Designing a Minibinder for a Bacterial CinA C-Terminal Domain

The site on this bacterial CinA C-terminal domain-containing protein posed a problem of mixed chemistry. Its helices presented aromatic and aliphatic side chains, with many charged groups on the same helices and in neighboring loops. A binder had to cover the nonpolar surface without stripping water from charges it could not pair. All structures and binding outcomes described here were predicted by a model, and none was measured.

Target sequence: MTSLFPDDLIDLAERVLDENRAAGRRIAVAESCTGGLVAGLLTEIAGASDVLDRGFVTYSNGAKQDVLGVHSDMIDTFGAVSIATAWAMALGALEHSDADIAVAITGIAGPGGGSEQKPVGTVVFARAERGGDPEDIAADSQLFENADRTEIRLQAVRCALELLLPGADRPSSDTDADGAEDEVGAP

Starting 65-residue minibinder: ELEEEEEELLERLREIFFKLFERVNRRDGIPFDPEDKEKFERFFYKIIEKDGDDFYEFAERRKRR

A model of the two together, with the target as the first chain:
């Protein structure tokens, strides 16, 4: 049996679809550096069409603006790889879909395109739910060090799928205050 | 401590962000509850804290225009 994806990602995708189906939620995905891999993985699973509403591959900044309505001032101010832009991409995915939950991914898969402040392997994620409490929007940055382009993209796929699980990133006021408590001295 | 120009940029960005959030999450043409707007503003400033270096770098470039 030929599969485009590792078995553990297949298992995670099945779980994402099953749990969102059980929760009565449809999914949208907004991808940049992952190039459609999240949507591709989800559609590898039979029955995905009753959960996955649509995917957007907004690889260029113009596409983020034209397709997802990300305001140019956000990209000009924060760059395409930023919490603000990922957040706007996730909300744009909700606006332009029938989904109840969306995840957005934007980052630098390399081998080029990095900077000292945002090196290759920097990937930013956001998740938003339609009609949700503003404090339920999850957004964070990850740095995938010592990984090639393919490995960065697959790790980003995993993180995006984990954000789509019901109950991920449990929303309490306490979680926003202490994100680095056990990671003193580490990015 | 924000300078006056940085505060104006933040206000513009906050309005842009809020209009996007409102457009997606507003139902039946009913204005947001003041509590929801207050929650949004707290969240907006958490975003600004996380993207802070980008914000200040951009604000410095604007001063040179």
């Amino acid at each position: 049996m030929t599969s485009l994806f590792p078995d553990d990602l297949i298992d995670l995708a099945e779980r994402v679809l099953d749990e969102n189906r059980a929760a009565g939620r449809r999914i949208a995905v907004a991808e940049s550096c992952t190039g459609g891999l999240v949507a591709g993985l989800l559609t590898e699973i039979a029955g995905a069409s009753d959960v996955l509403d649509r995917g957007f591959v907004t690889y260029s900044n113009g596409a983020k603006q034209d397709v997802l309505g990300v305001h140019s001032d956000m990209i000009d101010t924060f760059g395409a790889v930023s919490i603000a832009t990922a957040w706007a991409m996730a909300l744009g995915a909700l606006e332009h879909s029938d989904a109840d939950i969306a995840v957005a991914i934007t980052g630098i898969a390399g081998p080029g395109g990095g900077s000292e402040q945002k090196p290759v392997g920097t990937v930013v994620f956001a998740r938003a739910e339609r009609g949700g409490d503003p404090e339920d929007i999850a957004a964070d940055s990850q740095l995938f060090e010592n990984a090639d382009r393919t490995e960065i993209r697959l790790q980003a796929v995993r993180c995006a799928l984990e954000l789509l699980l019901p109950g991920a990133d449990r929303p309490s006021s306490d979680t926003d205050a202490d994100g680095a408590e056990d990671e003193v001295g580490a990015p | 401590e924000l300078e006056e120009e940085e505060e104006e940029l933040l206000e513009r960005l906050r309005e842009i962000f809020f209009k996007l959030f409102e457009r997606v999450n507003r139902r039946d043409g009913i204005p947001f509850d003041p509590e929801d707007k207050e929650k949004f503003e707290r969240f907006f400033y958490k975003i600004i804290e996380k993207d802070g270096d980008d914000f200040y770098e951009f604000a410095e470039r604007r001063k040179r225009r």

Two binder helices lay across the site. Each mutant was made from and compared with the reference, the best design up to that point, initially the starting sequence. All changes were made in the binder.

1. L13F/D51Y made predicted binding far weaker. L13 on helix 1 had rested against target D73, T77 and F78, while D51 on helix 2 had hydrogen-bonded to the backbone of target I83 and A84. The mutant could not be placed reliably. Either aromatic ring may have crowded the interface.

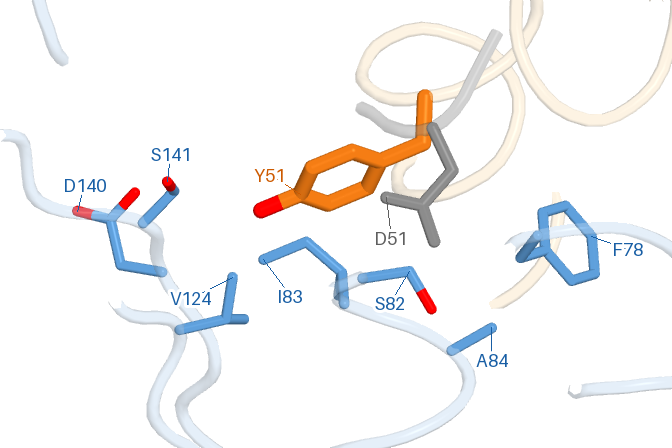
D51Y near target F78, S82, I83 and A84, laid onto the reference pose, with the old side chain gray, the new one orange and target residues blue. Dashes in these pictures mark polar contacts in a single prediction; the text counts only contacts that most of the models share.

2. K39Y/D51Y underperformed severely in silico. K39 on helix 2 had formed a salt bridge with target D133, and the model found no dependable pose for the mutant. Tyrosine could supply neither that positive charge nor the compact carboxylate of D51. The repeated setback cast suspicion on D51Y, although it was never tested alone.

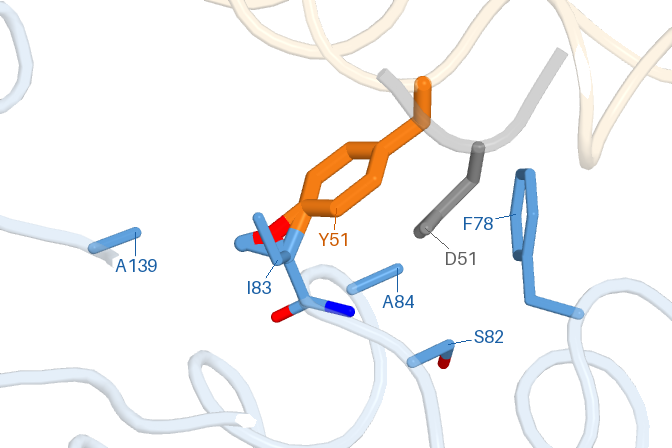
D51Y beside target F78, S82, I83 and A84.

3. F40Y/R61N left predicted binding about the same. On helix 2, Y40 kept the phenylalanine's contacts with target W87 and P134, suggesting room for a hydroxyl. N61 gave up only a marginal contact with target D76.

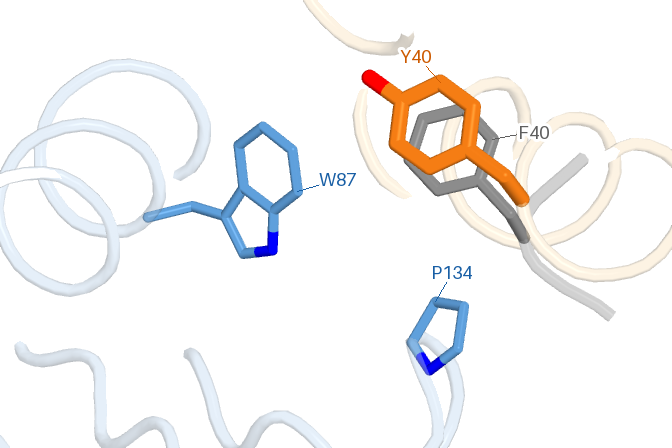
F40Y beside target W87 and P134.

4. I47W was predicted to impair binding greatly. I47 had fitted against target I83, A84 and W87 from the middle of helix 2. No reliable complex emerged with tryptophan, probably because its rigid indole was too large for that space.

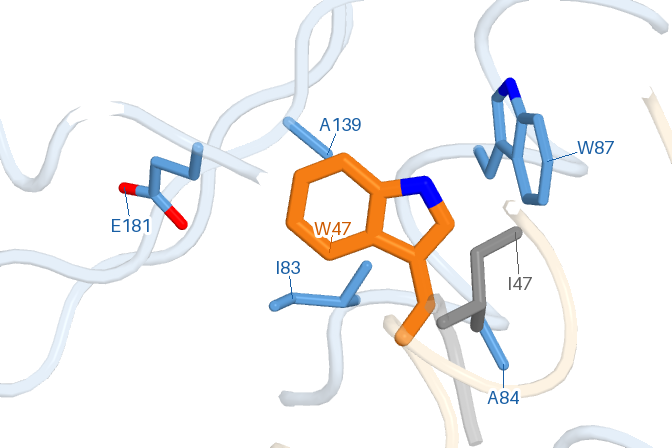
I47W among target I83, A84 and W87.

5. L13S/K50L was much less likely to bind, by the model. Serine removed most of the side chain covering target T77 and F78. On helix 2, leucine could not reproduce the hydrogen bond from K50 to the backbone of target A139. The pose was too uncertain to show which loss mattered.

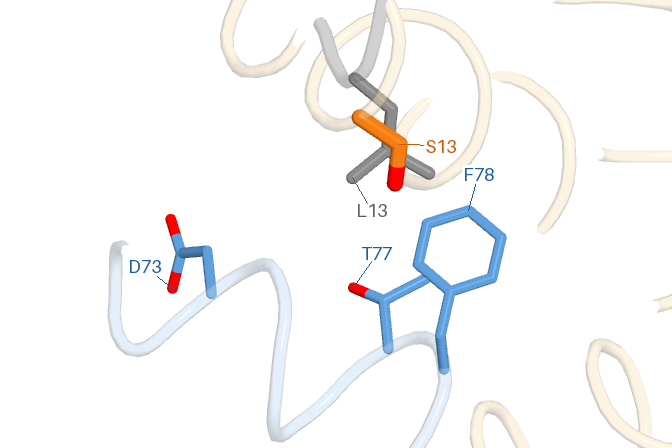
L13S facing target D73, T77 and F78.

6. L13M was predicted to improve binding and became the reference. Methionine touched the same target residues as leucine, D73, T77 and F78, but its flexible, unbranched chain may have fitted them more easily. Elsewhere, binder K50 gained a salt bridge with target D140, and binder F55 reached target F78.

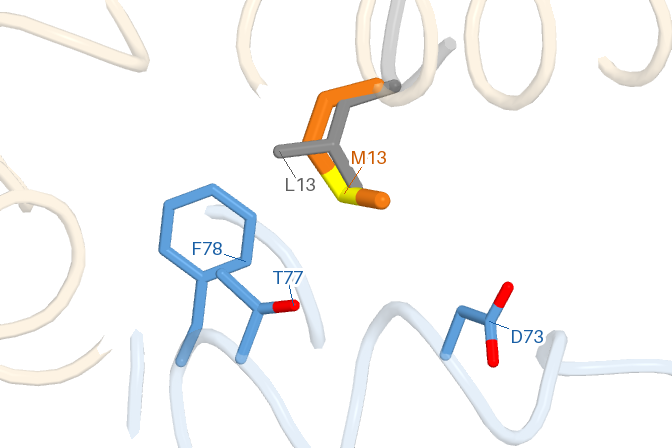
L13M against target D73, T77 and F78.

7. With L20T/F58A, predicted binding was far stronger, and both changes were carried forward. T20 on helix 1 kept leucine's contacts with target A88 and L91 and added W87. A58 on helix 2 still touched target T77 but left D76, whose backbone now accepted a hydrogen bond from binder R61. Binder R23 also reached the backbone of target G69. Smaller side chains may have let the helices settle closer, though neither change was isolated.

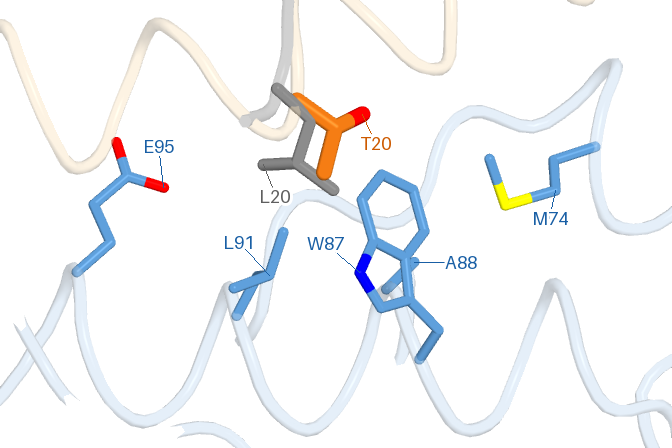
L20T beside target W87, A88 and L91.

8. F21Y/K46R performed about as well as the reference in silico. Y21 on helix 1 retained the ring's contacts with target W87 and P134. R46 on helix 2 only grazed target E135 and I137, where lysine had made no lasting contact. Both changes preserved the side chain's general character.

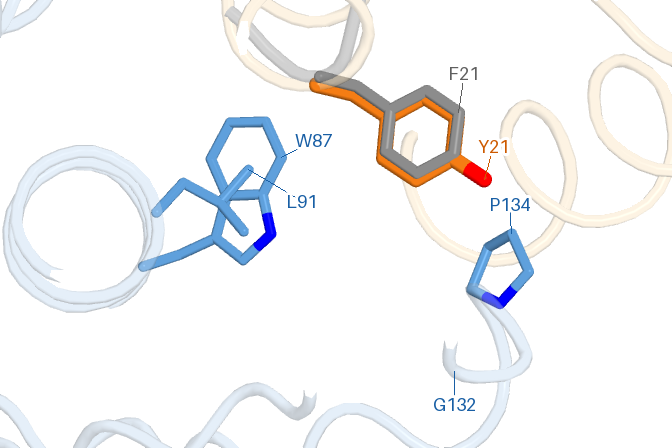
F21Y near target W87, L91 and P134.

9. I16V/A58G weakened predicted binding. The shorter V16 on helix 1 kept target H71 but lost D73, and G58 scarcely reached target T77. Glycine also favors helices less than alanine does, so it may have loosened helix 2.

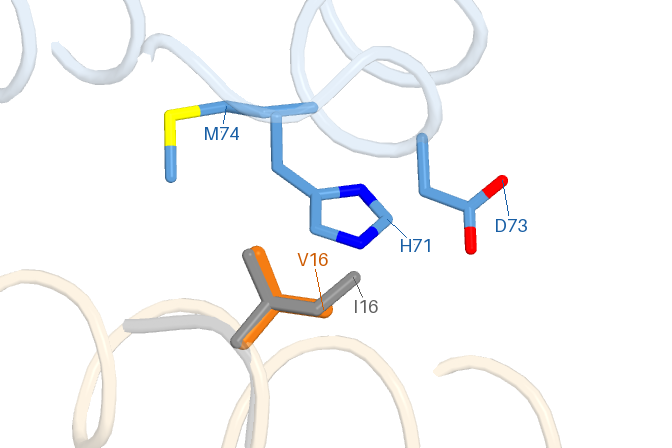
I16V near target H71, D73 and M74.

10. For F21Y/D54L, the model saw little difference in binding. Y21 again met target W87 and P134. On helix 2, L54 stayed against target F78 and replaced aspartate's salt bridge to target K118 with simple packing. The new nonpolar contact may have offset the lost charge pair.

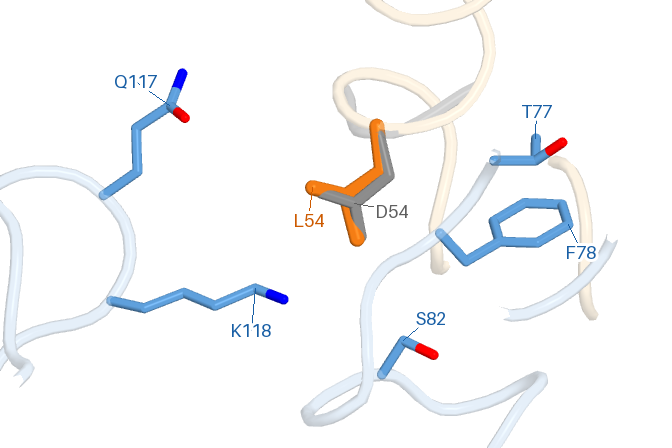
D54L beside target F78 and K118.

11. F21Y/N25L outperformed the reference in silico and replaced it. Y21 kept target P134 and exchanged W87 for L91. Position 25, also on helix 1, had no persistent target contact in either design. Because F21Y had been neutral in other pairings, leucine may have helped by stabilizing the helix, but the contacts did not establish a cause.

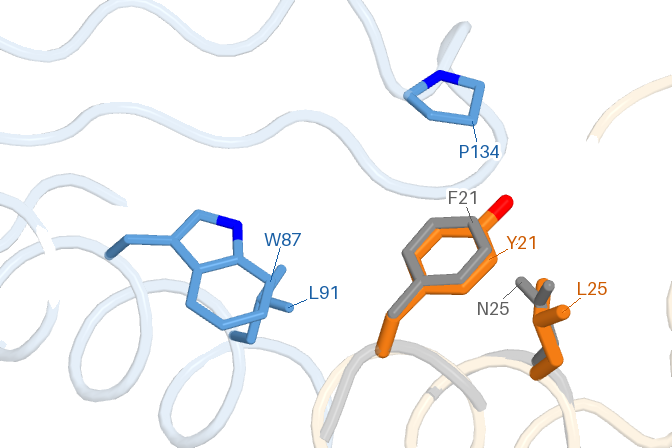
F21Y/N25L with target W87, L91 and P134.

12. R27K/D28N was predicted to impair binding. Near the end of helix 1, R27 had hydrogen-bonded to the backbone of target E95 and S97 and formed a salt bridge with target D98. D28 had paired with target R130. Neither replacement held any steady contact, so this polar edge of the interface disengaged.

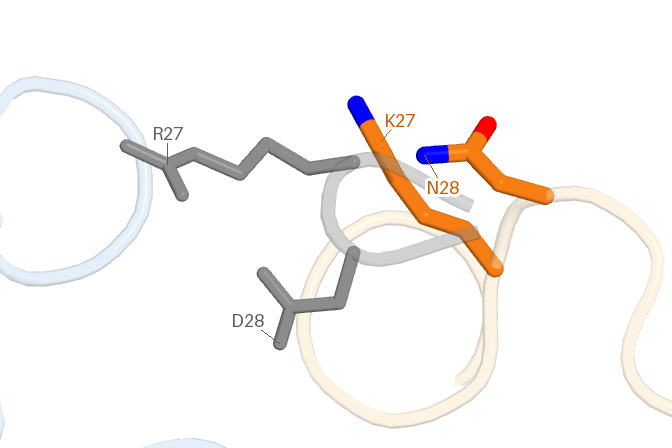
R27K/D28N, with the old binder laid onto the new pose and no target residue close enough to draw.

13. R27K/F43V had no clear effect on predicted binding. This time K27 kept a hydrogen bond to the backbone of target E95, although the D98 salt bridge was lost. V43 on helix 2 left target W87 and I137 and touched E135. Lysine thus appeared tolerable at 27 while D28 remained.

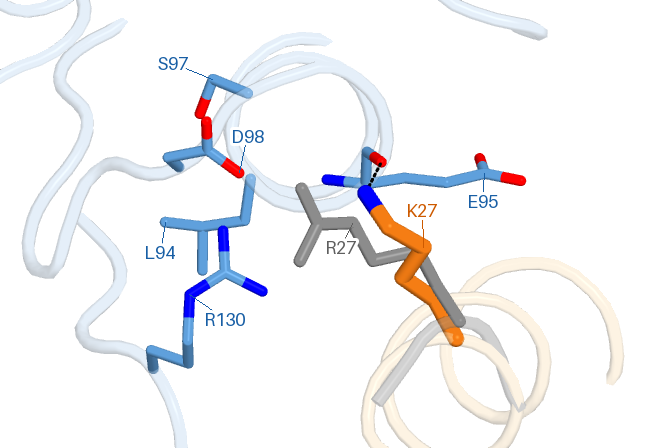
R27K near target E95, S97, D98 and R130.

14. K46R alone left the binding prediction essentially unchanged. Arginine reached from helix 2 to the backbone of target E135, forming a hydrogen bond that lysine had lacked. Such a peripheral bond may gain little over bonding to water.

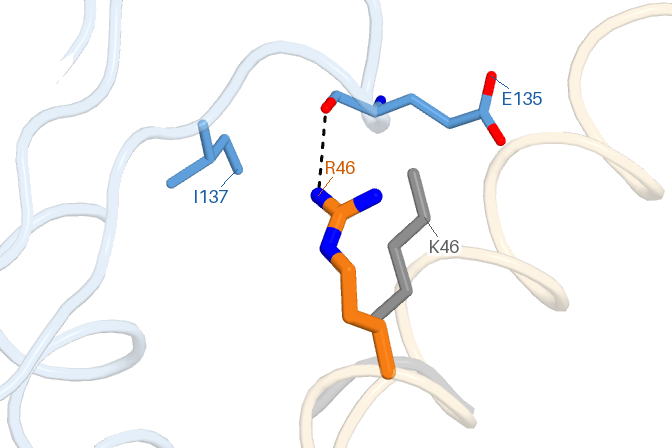
K46R beside target E135 and I137.

15. D28N alone was less likely to bind, by the model. Asparagine still touched and hydrogen-bonded to target R130, but could not form a salt bridge. Binder T20 also lost target A88 and L91. Since asparagine and aspartate are similar in size, the result pointed to the negative charge, and suggested that D28N had also hurt mutant 12.

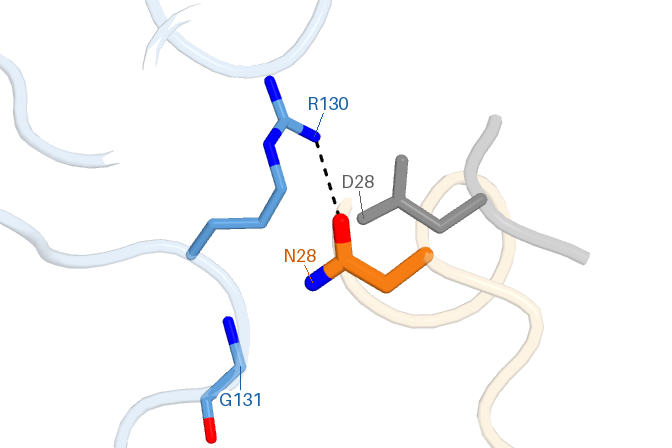
D28N beside target R130 and G131.

16. D36F/A58H underperformed in silico. On helix 2, F36 touched target P134 just as aspartate had. H58 kept target T77 and hydrogen-bonded to the backbone of D76, while binder R61 lost its bond to that residue. Histidine may merely have displaced a useful interaction, though D36F could also have been responsible.

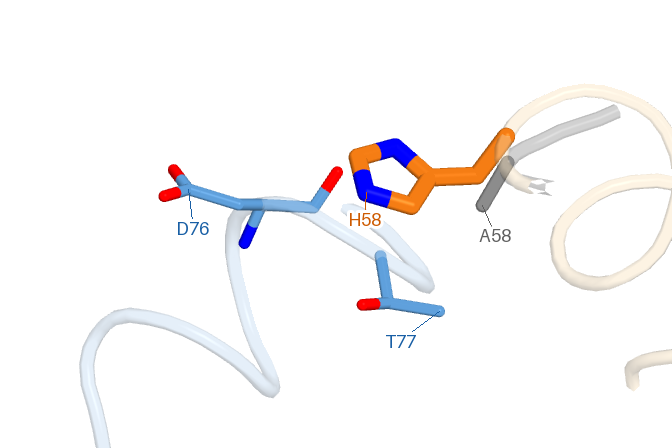
A58H against target D76 and T77.

17. Predicted binding was far weaker for F17W/R27W. In the middle of helix 1, W17 kept target M74, A84 and W87 but lost F78. W27 only brushed target E95 and R130, giving up arginine's hydrogen bonds and salt bridge. Poor central fit, lost polar contacts or both could explain the decline.

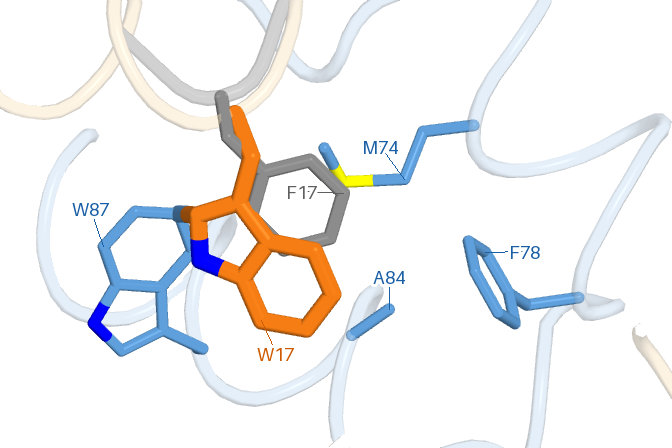
F17W among target M74, F78, A84 and W87.

18. E15G/I16V was about as likely to bind as the reference, by the model. Position 15 on helix 1 had no steady target contact before or after. V16 kept target H71 and traded D73 for M74. This tolerance suggested that A58G had been the costlier change in mutant 9, although the references differed.

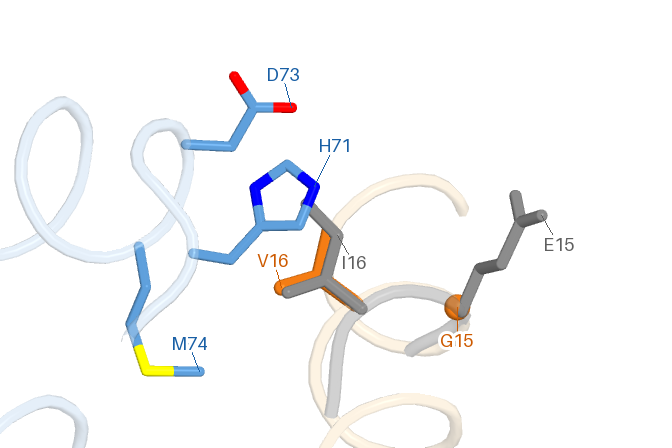
E15G/I16V with target H71, D73 and M74.

The best design overall was mutant 11, carrying L13M/L20T/F21Y/N25L/F58A. Its predicted binding was far stronger than that of the starting design, and its interface was modelled with confidence.

Final sequence: ELEEEEEELLERMREIFFKTYERVLRRDGIPFDPEDKEKFERFFYKIIEKDGDDFYEAAERRKRR

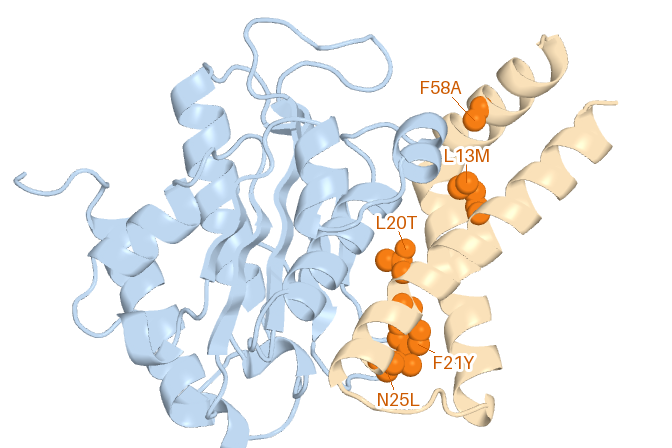
The final complex, with the target pale blue, the binder pale orange and side chains that differ from the start shown as orange spheres.

The predictions favored a closely fitted, largely nonpolar center over target F78, I83, A84, W87 and L91. In the binder, this meant flexible methionine at 13, phenylalanine at 17 and compact isoleucine at 47, with aromatic rings at 21 and 40. Small side chains, threonine at 20 and alanine at 58, were favored as a pair, and tyrosine at 21 was favored together with leucine at 25.

Among the polar contacts, the best-supported preference was a negative charge at binder position 28, opposite target R130. The favored design also kept D51 against the backbone of target I83 and A84, a basic residue at 27, and salt bridges from binder R12, R23, K39 and R42 to target D73, E95, D133 and E135, respectively. Positions 16, 43, 46 and 54 appeared more tolerant.

The clearest changes to avoid, by the model, were tryptophan at 47 and neutral asparagine at 28. Paired changes also argued, less directly, against phenylalanine or serine at 13, tryptophan at 17 or 27, tyrosine at 51, and glycine or histidine at 58.